The binder covered a stretch of β-sheet and its adjoining loops on Protease B inhibitor 2 from Saccharomycetaceae, a surface where isoleucines and a phenylalanine lie among acidic and other polar side chains. All structures and effects on binding described here were computed, and none was tested by experiment.

Target sequence: MTKNFIVTLKKNTPDVEAKKFLDSVHHAGGSIVHEFDIIKGYTIKVPDVLHLNKLKEKHNDVIENVEEDKEVHTN

Starting nanobody (VHH) sequence: EVQLVESGGGLVQPGRSLTLSCAASGSIFSSTLMGWYRQAPGKQRELVAAILSRTTKYADSVKGRFTISRDNAKNSIYLQMNSLRPEDTALYYCARLARTRSGRNYWGQGTQVTVSS

Co-folded model of the target and the binder:
Amino acid sequence: MTKNFIVTLKKNTPDVEAKKFLDSVHHAGGSIVHEFDIIKGYTIKVPDVLHLNKLKEKHNDVIENVEEDKEVHTN
Amino acid sequence: EVQLVESGGGLVQPGRSLTLSCAASGSIFSSTLMGWYRQAPGKQRELVAAILSRTTKYADSVKGRFTISRDNAKNSIYLQMNSLRPEDTALYYCARLARTRSGRNYWGQGTQVTVSS
């Protein structure tokens, strides 16, 4: 089952390195669900956690944080 | 529909601290980009701090003094303001930020912070 993850990149990541990450997401069978402007980051969809872990290993020099995108409703 | 309610503003002396809170209503995901903006009289609204997941961004003028945090269980963000200065005086707005420039931002009504002797 596919899952969505929030991935943020390090503050000073060049656009070319960000593009390499996005290309890797697509090559892993994933997609870009959302792109954030003020903080360089993305919501990505990946086939499973194993594909996510390979992305993290490949791009560890540019990734700041990875978190599962969950509904965080309310009190 | 998203509603944002700020609290915690007030009048304080220079060098003191305040904590601003912002409670968001409605169903959201941890992917929500949130932030604090401020507007002083005669100036444009400016970004103070933003948070996405655990990643933060700060205006240069507040780095080292202000800390943004998020509590997803309470659907809230906070701004800890330390070592306050008169130039921090402004109306502080909580915002849920659009994914792109063409998206819609949601704003609270603001909470006044006044730093004065």

Residues are numbered sequentially along each chain, not by an antibody scheme. At the start, the binder's CDR1 ran along target residues E68 to V72, its CDR2 lay over target I6, T8, F36 and I39, and its CDR3 reached target I38. Each variant was made by mutating the running best nanobody and was compared with it.

The first variant was T32W, at a CDR1 threonine that had no consistent contact with the target. The mutation was predicted to stabilize the complex and was carried forward. The tryptophan only grazed target E71, while binder F29 gained contact with target V72, and binder S27 and I28 lost their hydrogen bonds to the target. The benefit may have come from a change in how the loop sat.

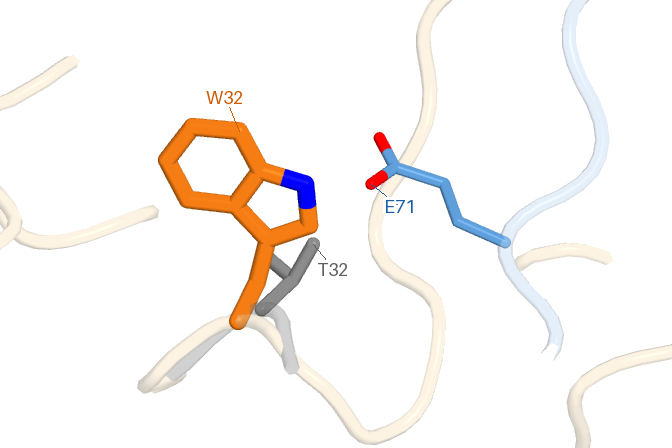
T32W beside target E71, with the old side chain in gray, the new one in orange and the target in blue. Here and below, any dashes link polar atoms that lie close in one sampled model; a bond that most other predictions lack is treated as absent in the text.

T55Y+R99L altered two loops. In CDR2, T55 had hydrogen-bonded to target T8 and rested against T8 and I39, and in CDR3, R99 had hydrogen-bonded to target H34 and lain against H34 and F36. The pair was computed to be strongly unfavorable. No reliable binding arrangement emerged. Tyrosine may have been too large for the threonine's site, but its effect could not be separated from the loss of the arginine.

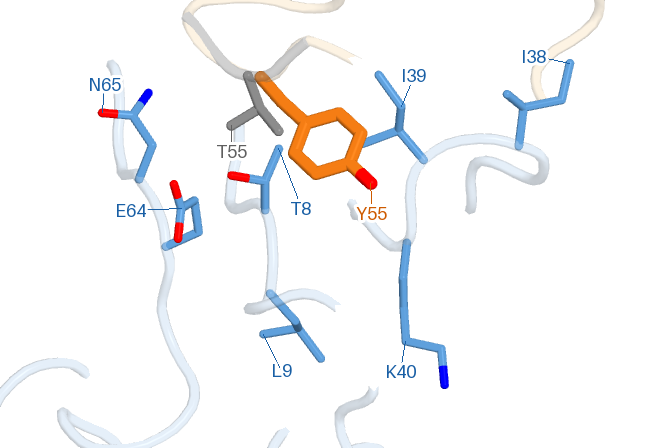
T55Y overlaid on the earlier design's pose, near target T8, I39 and E64.

L52I changed the CDR2 leucine that sat on target I6, T8, F36 and I39. This variant was a poorer predicted binder. The isoleucine no longer reached target T8, the pose shifted, and binder L33 lost contact with target F36. Since the two side chains are the same size, branching closer to the backbone probably spoiled the fit.

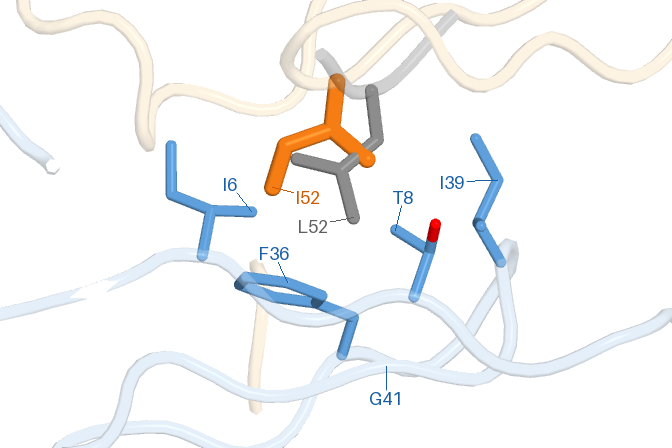
L52I among target I6, T8, F36, I39 and G41.

In F29H+K57F, the CDR1 phenylalanine had touched target E71 and V72, while the CDR2 lysine had lain along target I38 and I39 and hydrogen-bonded to the I38 backbone. Together the mutations were predicted to destabilize the complex. The histidine made only glancing contacts, and the new phenylalanine kept the isoleucine packing without the hydrogen bond. Either loss could have contributed.

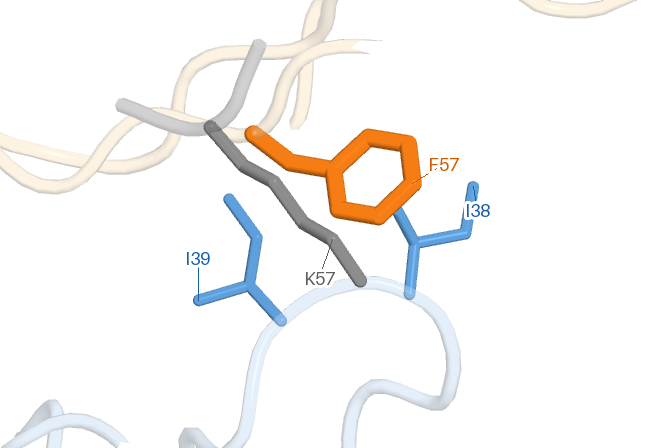
K57F beside target I38 and I39.

S53Y+R99V replaced the CDR2 serine that hydrogen-bonded to target N65 and E67, along with the arginine on target H34 and F36. The result was a much poorer predicted binder, which could not be placed on the target with confidence. Crowding of the serine's small polar site was one plausible cause, and valine's short reach was another.

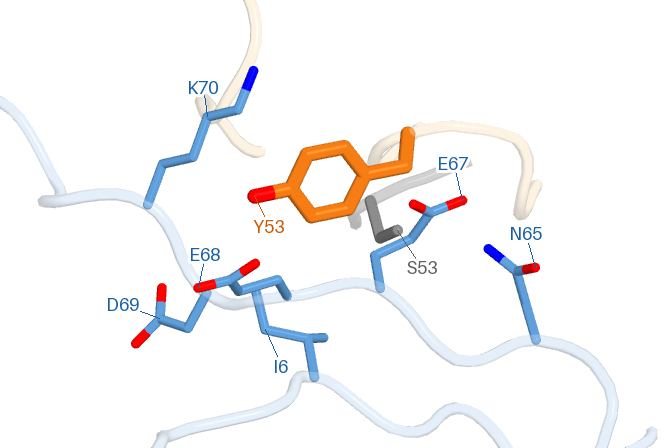
S53Y with target I6, N65 and E67 to K70.

S27N+S53N turned two serines into asparagines. S27 in CDR1 had only brushed target E71, whereas S53 had bonded to both target N65 and E67. The combination was predicted to destabilize the complex severely. Binder N27 remained peripheral, and N53 touched both of the serine's partners but hydrogen-bonded only to target N65. Binder L33 and K57 also lost packing against target I38 and I39, respectively, so the longer side chain at 53 may have disturbed its neighbors.

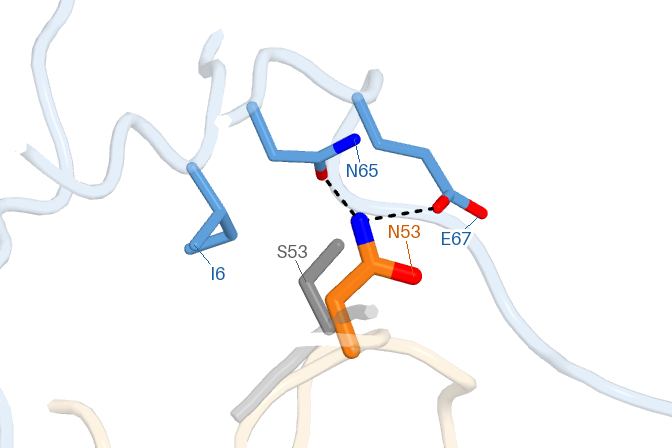
S53N near target I6, N65 and E67.

L33F enlarged the CDR1 leucine that nestled against target F36, I38 and I39. It was computed to be unfavorable. The phenylalanine touched the same residues, so the contacts did not explain the result, although a rigid ring may have matched this surface less well than leucine.

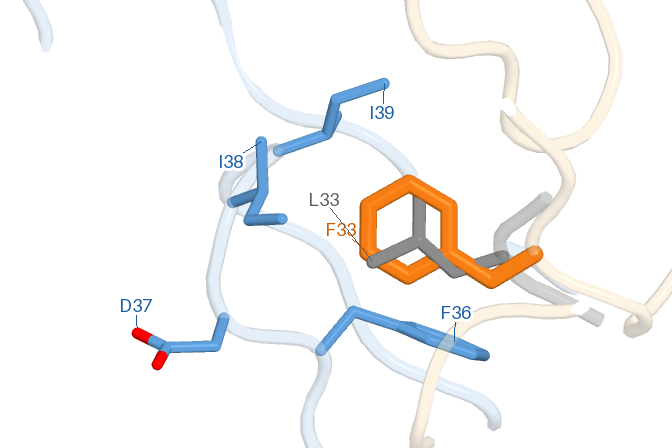
L33F against target F36, D37, I38 and I39.

R99I changed only the CDR3 arginine, which had covered target H34 and F36 and hydrogen-bonded to the histidine. The variant was a poorer predicted binder than the running best. Isoleucine still touched target H34 but lost both the bond and the F36 contact, suggesting that the site called for length and hydrogen bonding that a short, branched hydrocarbon could not supply.

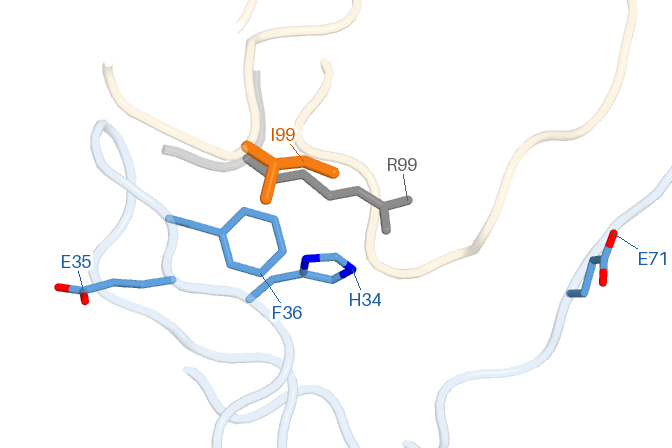
R99I with target H34, E35, F36 and E71.

K57Y+R99L exchanged the lysine on target I38 and I39 and the arginine on target H34 and F36. A large destabilization was predicted, and the modeling gave no trustworthy pose. Removing two positive, hydrogen-bonding side chains opposite an acidic surface was a possible cause, though there were no contacts to check it against.

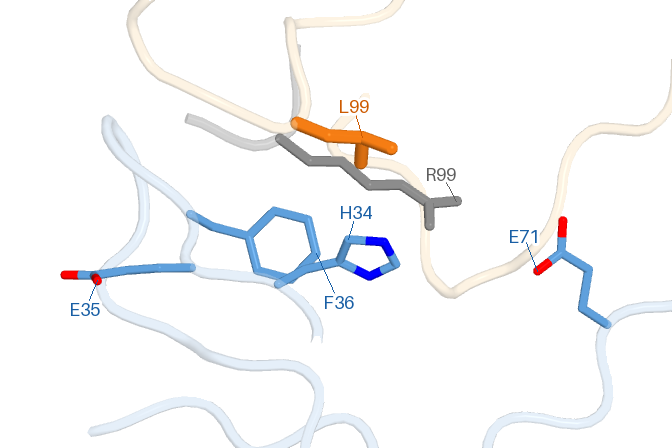
R99L overlaid on the earlier design's pose, near target H34, E35, F36 and E71.

W32T+T55V returned the tryptophan near target E71 to threonine and replaced the CDR2 threonine bonded to target T8. This was computed to be highly unfavorable. Binder T32 again had no steady partner. Valine, similar in shape to threonine, kept the packing on target T8 and I39 but could not hydrogen-bond, and binder L52 lost contact with T8. Undoing T32W presumably explained part of the drop, and the missing hydroxyl may have added to it.

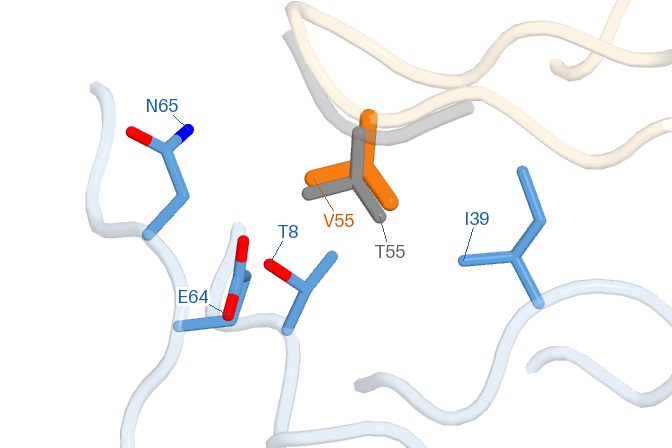
T55V among target T8, I39, E64 and N65.

Both mutations in F29M+S31D fell in CDR1, where F29 had leaned on target E71 and V72, and S31 had touched target I6 and hydrogen-bonded to target D69. They made a poorer predicted binder. Methionine retained only the E71 contact, and the aspartate put a negative charge beside target D69 in place of the hydrogen bond. Repulsion was a likely contributor, though it was not isolated.

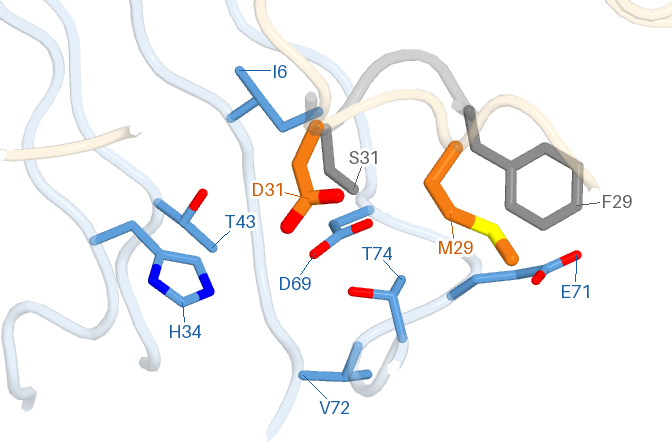
S31D and F29M with target residues including I6, D69, E71 and V72.

W32H put a smaller ring in place of the tryptophan that skimmed target E71. It was predicted to destabilize the complex. Histidine found no lasting contact with the target. Tryptophan had now outperformed both threonine and histidine with very little direct contact, perhaps because its bulk helped shape CDR1.

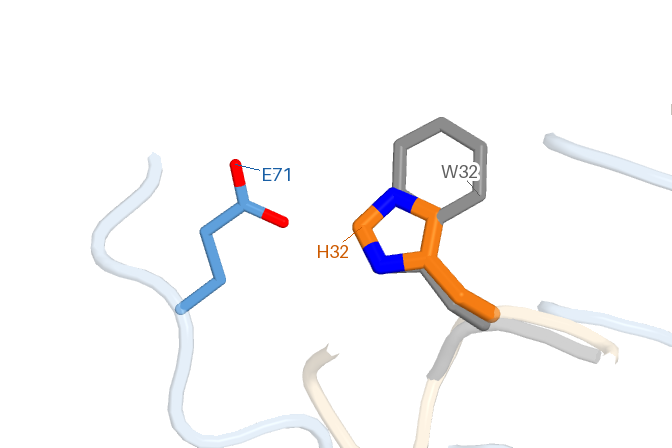
W32H near target E71.

S30I+R99M replaced a CDR1 serine hydrogen-bonded to target E67 and the arginine against target H34 and F36. The pair was computed to be unfavorable. Even so, the isoleucine touched target I6, E67, K70 and V72 and made a backbone bond to K70, while methionine kept the arginine's packing and bonded to target H34 through its own backbone. These contacts may not have repaid the loss of the serine hydroxyl and the arginine's charged tip.

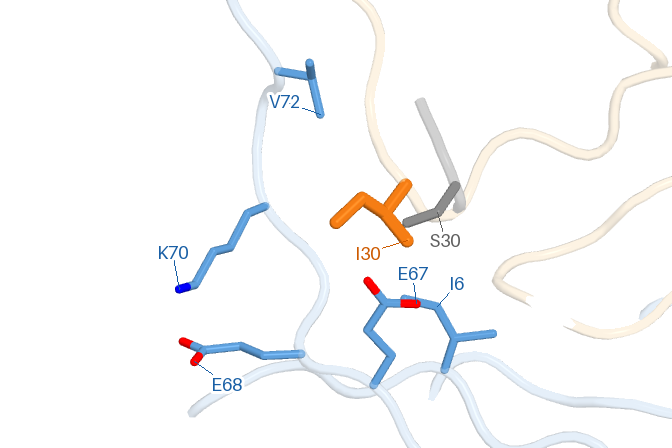
S30I among target I6, E67, E68, K70 and V72.

L97I+T100K lay in CDR3, where L97 had scarcely reached target I38, and T100 had touched target E35 and hydrogen-bonded to its backbone. This variant was a better predicted binder and became the running best. The isoleucine settled against target I38, and the lysine formed a salt bridge with target E35 alongside a bond between their backbones. Closer packing and charge pairing were both plausible gains, and neither could be credited alone.

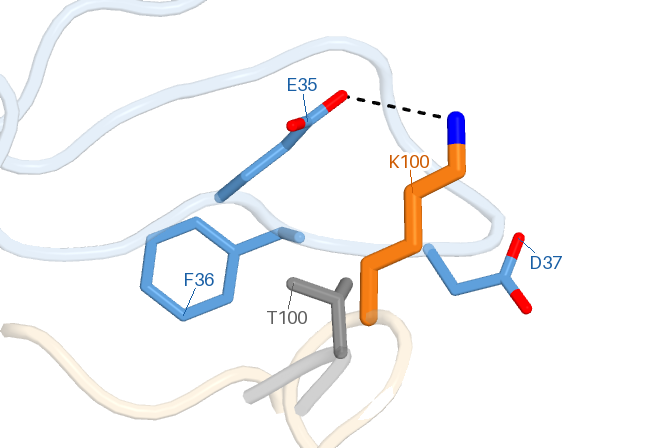
T100K beside target E35, F36 and D37.

L33Y+K100L changed the leucine on target F36, I38 and I39 and the lysine newly paired with target E35. The mutations were predicted to destabilize the complex greatly. Tyrosine hydrogen-bonded to the backbone of target I38 and I39 but gave up packing on I38, while binder L100 left target E35 and touched target H34. The lost salt bridge and an oversized ring at 33 may both have mattered.

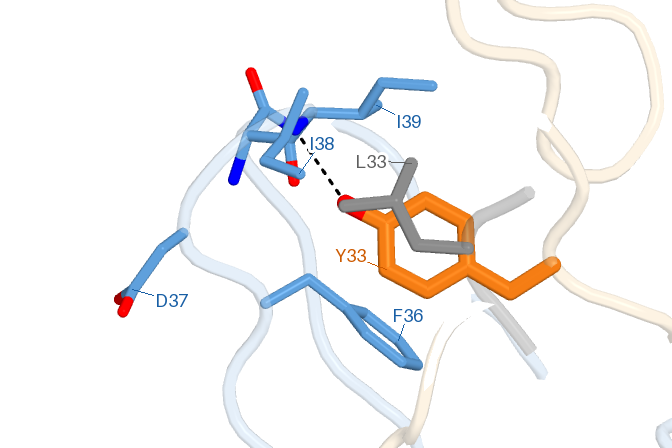
L33Y against target F36, D37, I38 and I39.

I28W+T55K mutated a CDR1 isoleucine that shared a backbone hydrogen bond with target V72, and the threonine that bonded to target T8 and also touched target I39 and E64. It was a far poorer predicted binder. Tryptophan lay against target D69 to E71 without the backbone bond, and lysine traded the T8 bond for a salt bridge with target E64. The new charge pair apparently did not offset the lost bonds or the added bulk.

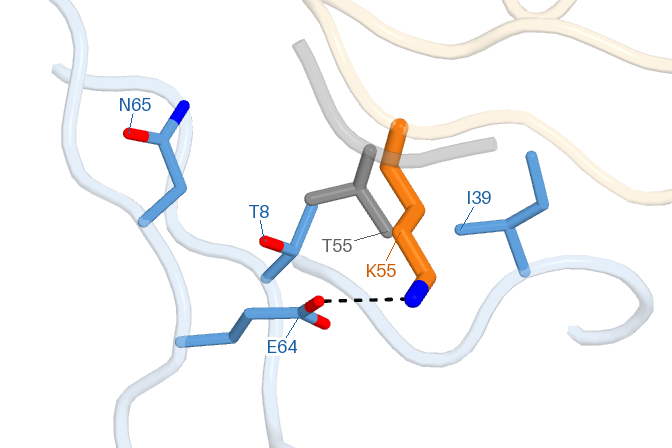
T55K among target T8, I39, E64 and N65.

S27N+F29L involved two CDR1 residues with only faint contacts in the running best, S27 near target E71 to H73 and F29 near target V72. The pair was computed to be favorable and was kept. Asparagine lightly brushed target E71 and T74, and leucine had no steady contact, so the interface offered no clear explanation. The result did suggest that S53N had been the more damaging part of S27N+S53N.

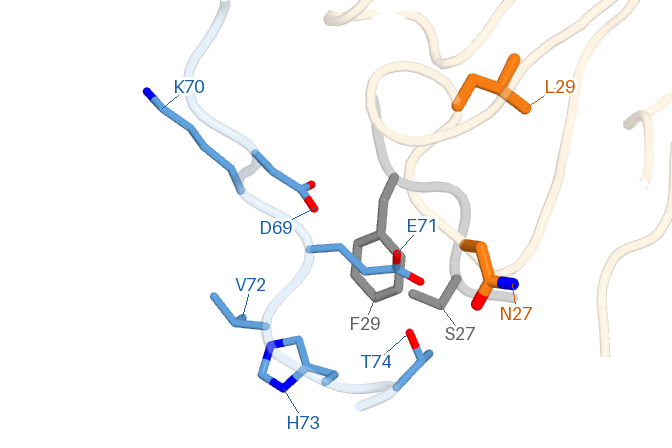
S27N and F29L alongside target D69 to T74.

K57Y+A98N replaced the lysine bonded to the backbone of target I38 and a CDR3 alanine at the fringe of target D37. It was computed to be strongly unfavorable. Tyrosine kept the packing on target I38 and I39 but lost the hydrogen bond, and asparagine found no regular partner. A salt bridge that binder R99 had by then formed with target E71 also disappeared. The lost bond echoed K57F and may have contributed, although position 57 was never mutated alone.

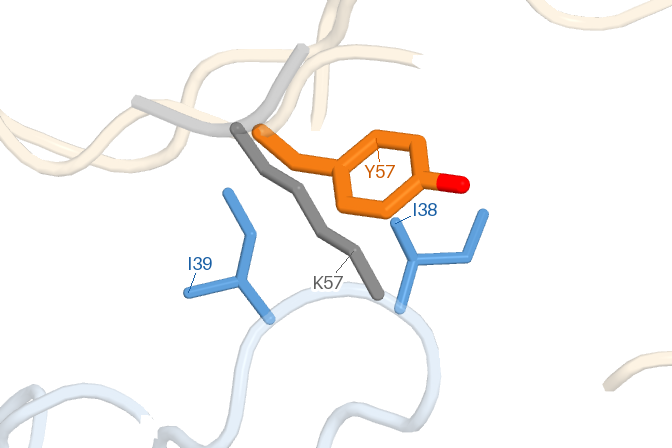
K57Y beside target I38 and I39.

The best design overall carried S27N+F29L+T32W+L97I+T100K. It was a far better predicted binder than the starting nanobody, and its interface was modeled with confidence.

Final sequence: EVQLVESGGGLVQPGRSLTLSCAASGNILSSWLMGWYRQAPGKQRELVAAILSRTTKYADSVKGRFTISRDNAKNSIYLQMNSLRPEDTALYYCARIARKRSGRNYWGQGTQVTVSS

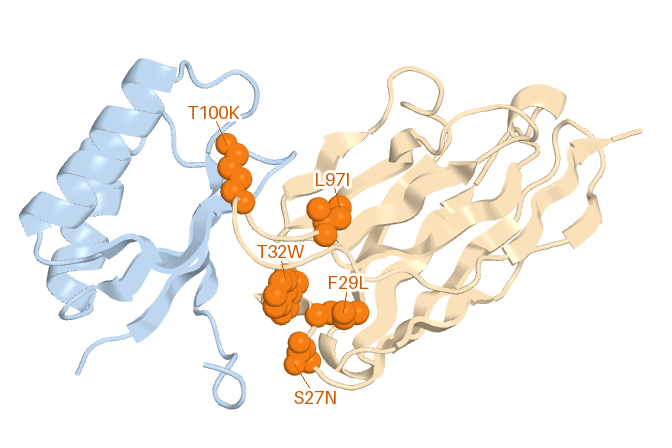
The whole final complex, with the target in pale blue, the binder in pale orange and the side chains that differ from the start as orange spheres.

The predictions favored a binder that covered the target's hydrophobic patch of I6, F36, I38 and I39 with medium-sized aliphatic side chains: leucine at binder positions 33 and 52, and isoleucine at 97. Around that patch they favored small hydroxyl-bearing residues, with binder S31 bonding to target D69, binder S53 to target N65 and E67, and binder T55 to target T8. Long, positive side chains completed the interface, with binder K57 on the backbone of target I38, binder R99 on target H34, F36 and E71, and binder K100 paired with target E35. In CDR1, tryptophan at 32 and the combination of N27 and L29 were preferred despite little direct contact.

The clearest things to avoid, each shown by a single mutation, were an aromatic ring at binder position 33, isoleucine at 52 or 99, and a smaller residue at 32. Paired mutations argued less directly against larger side chains at 53 and 55, aromatics at 57, and an acidic residue facing target D69. Variants that gave up side-chain hydrogen bonds for bulk or hydrophobic contact were repeatedly poorer predicted binders.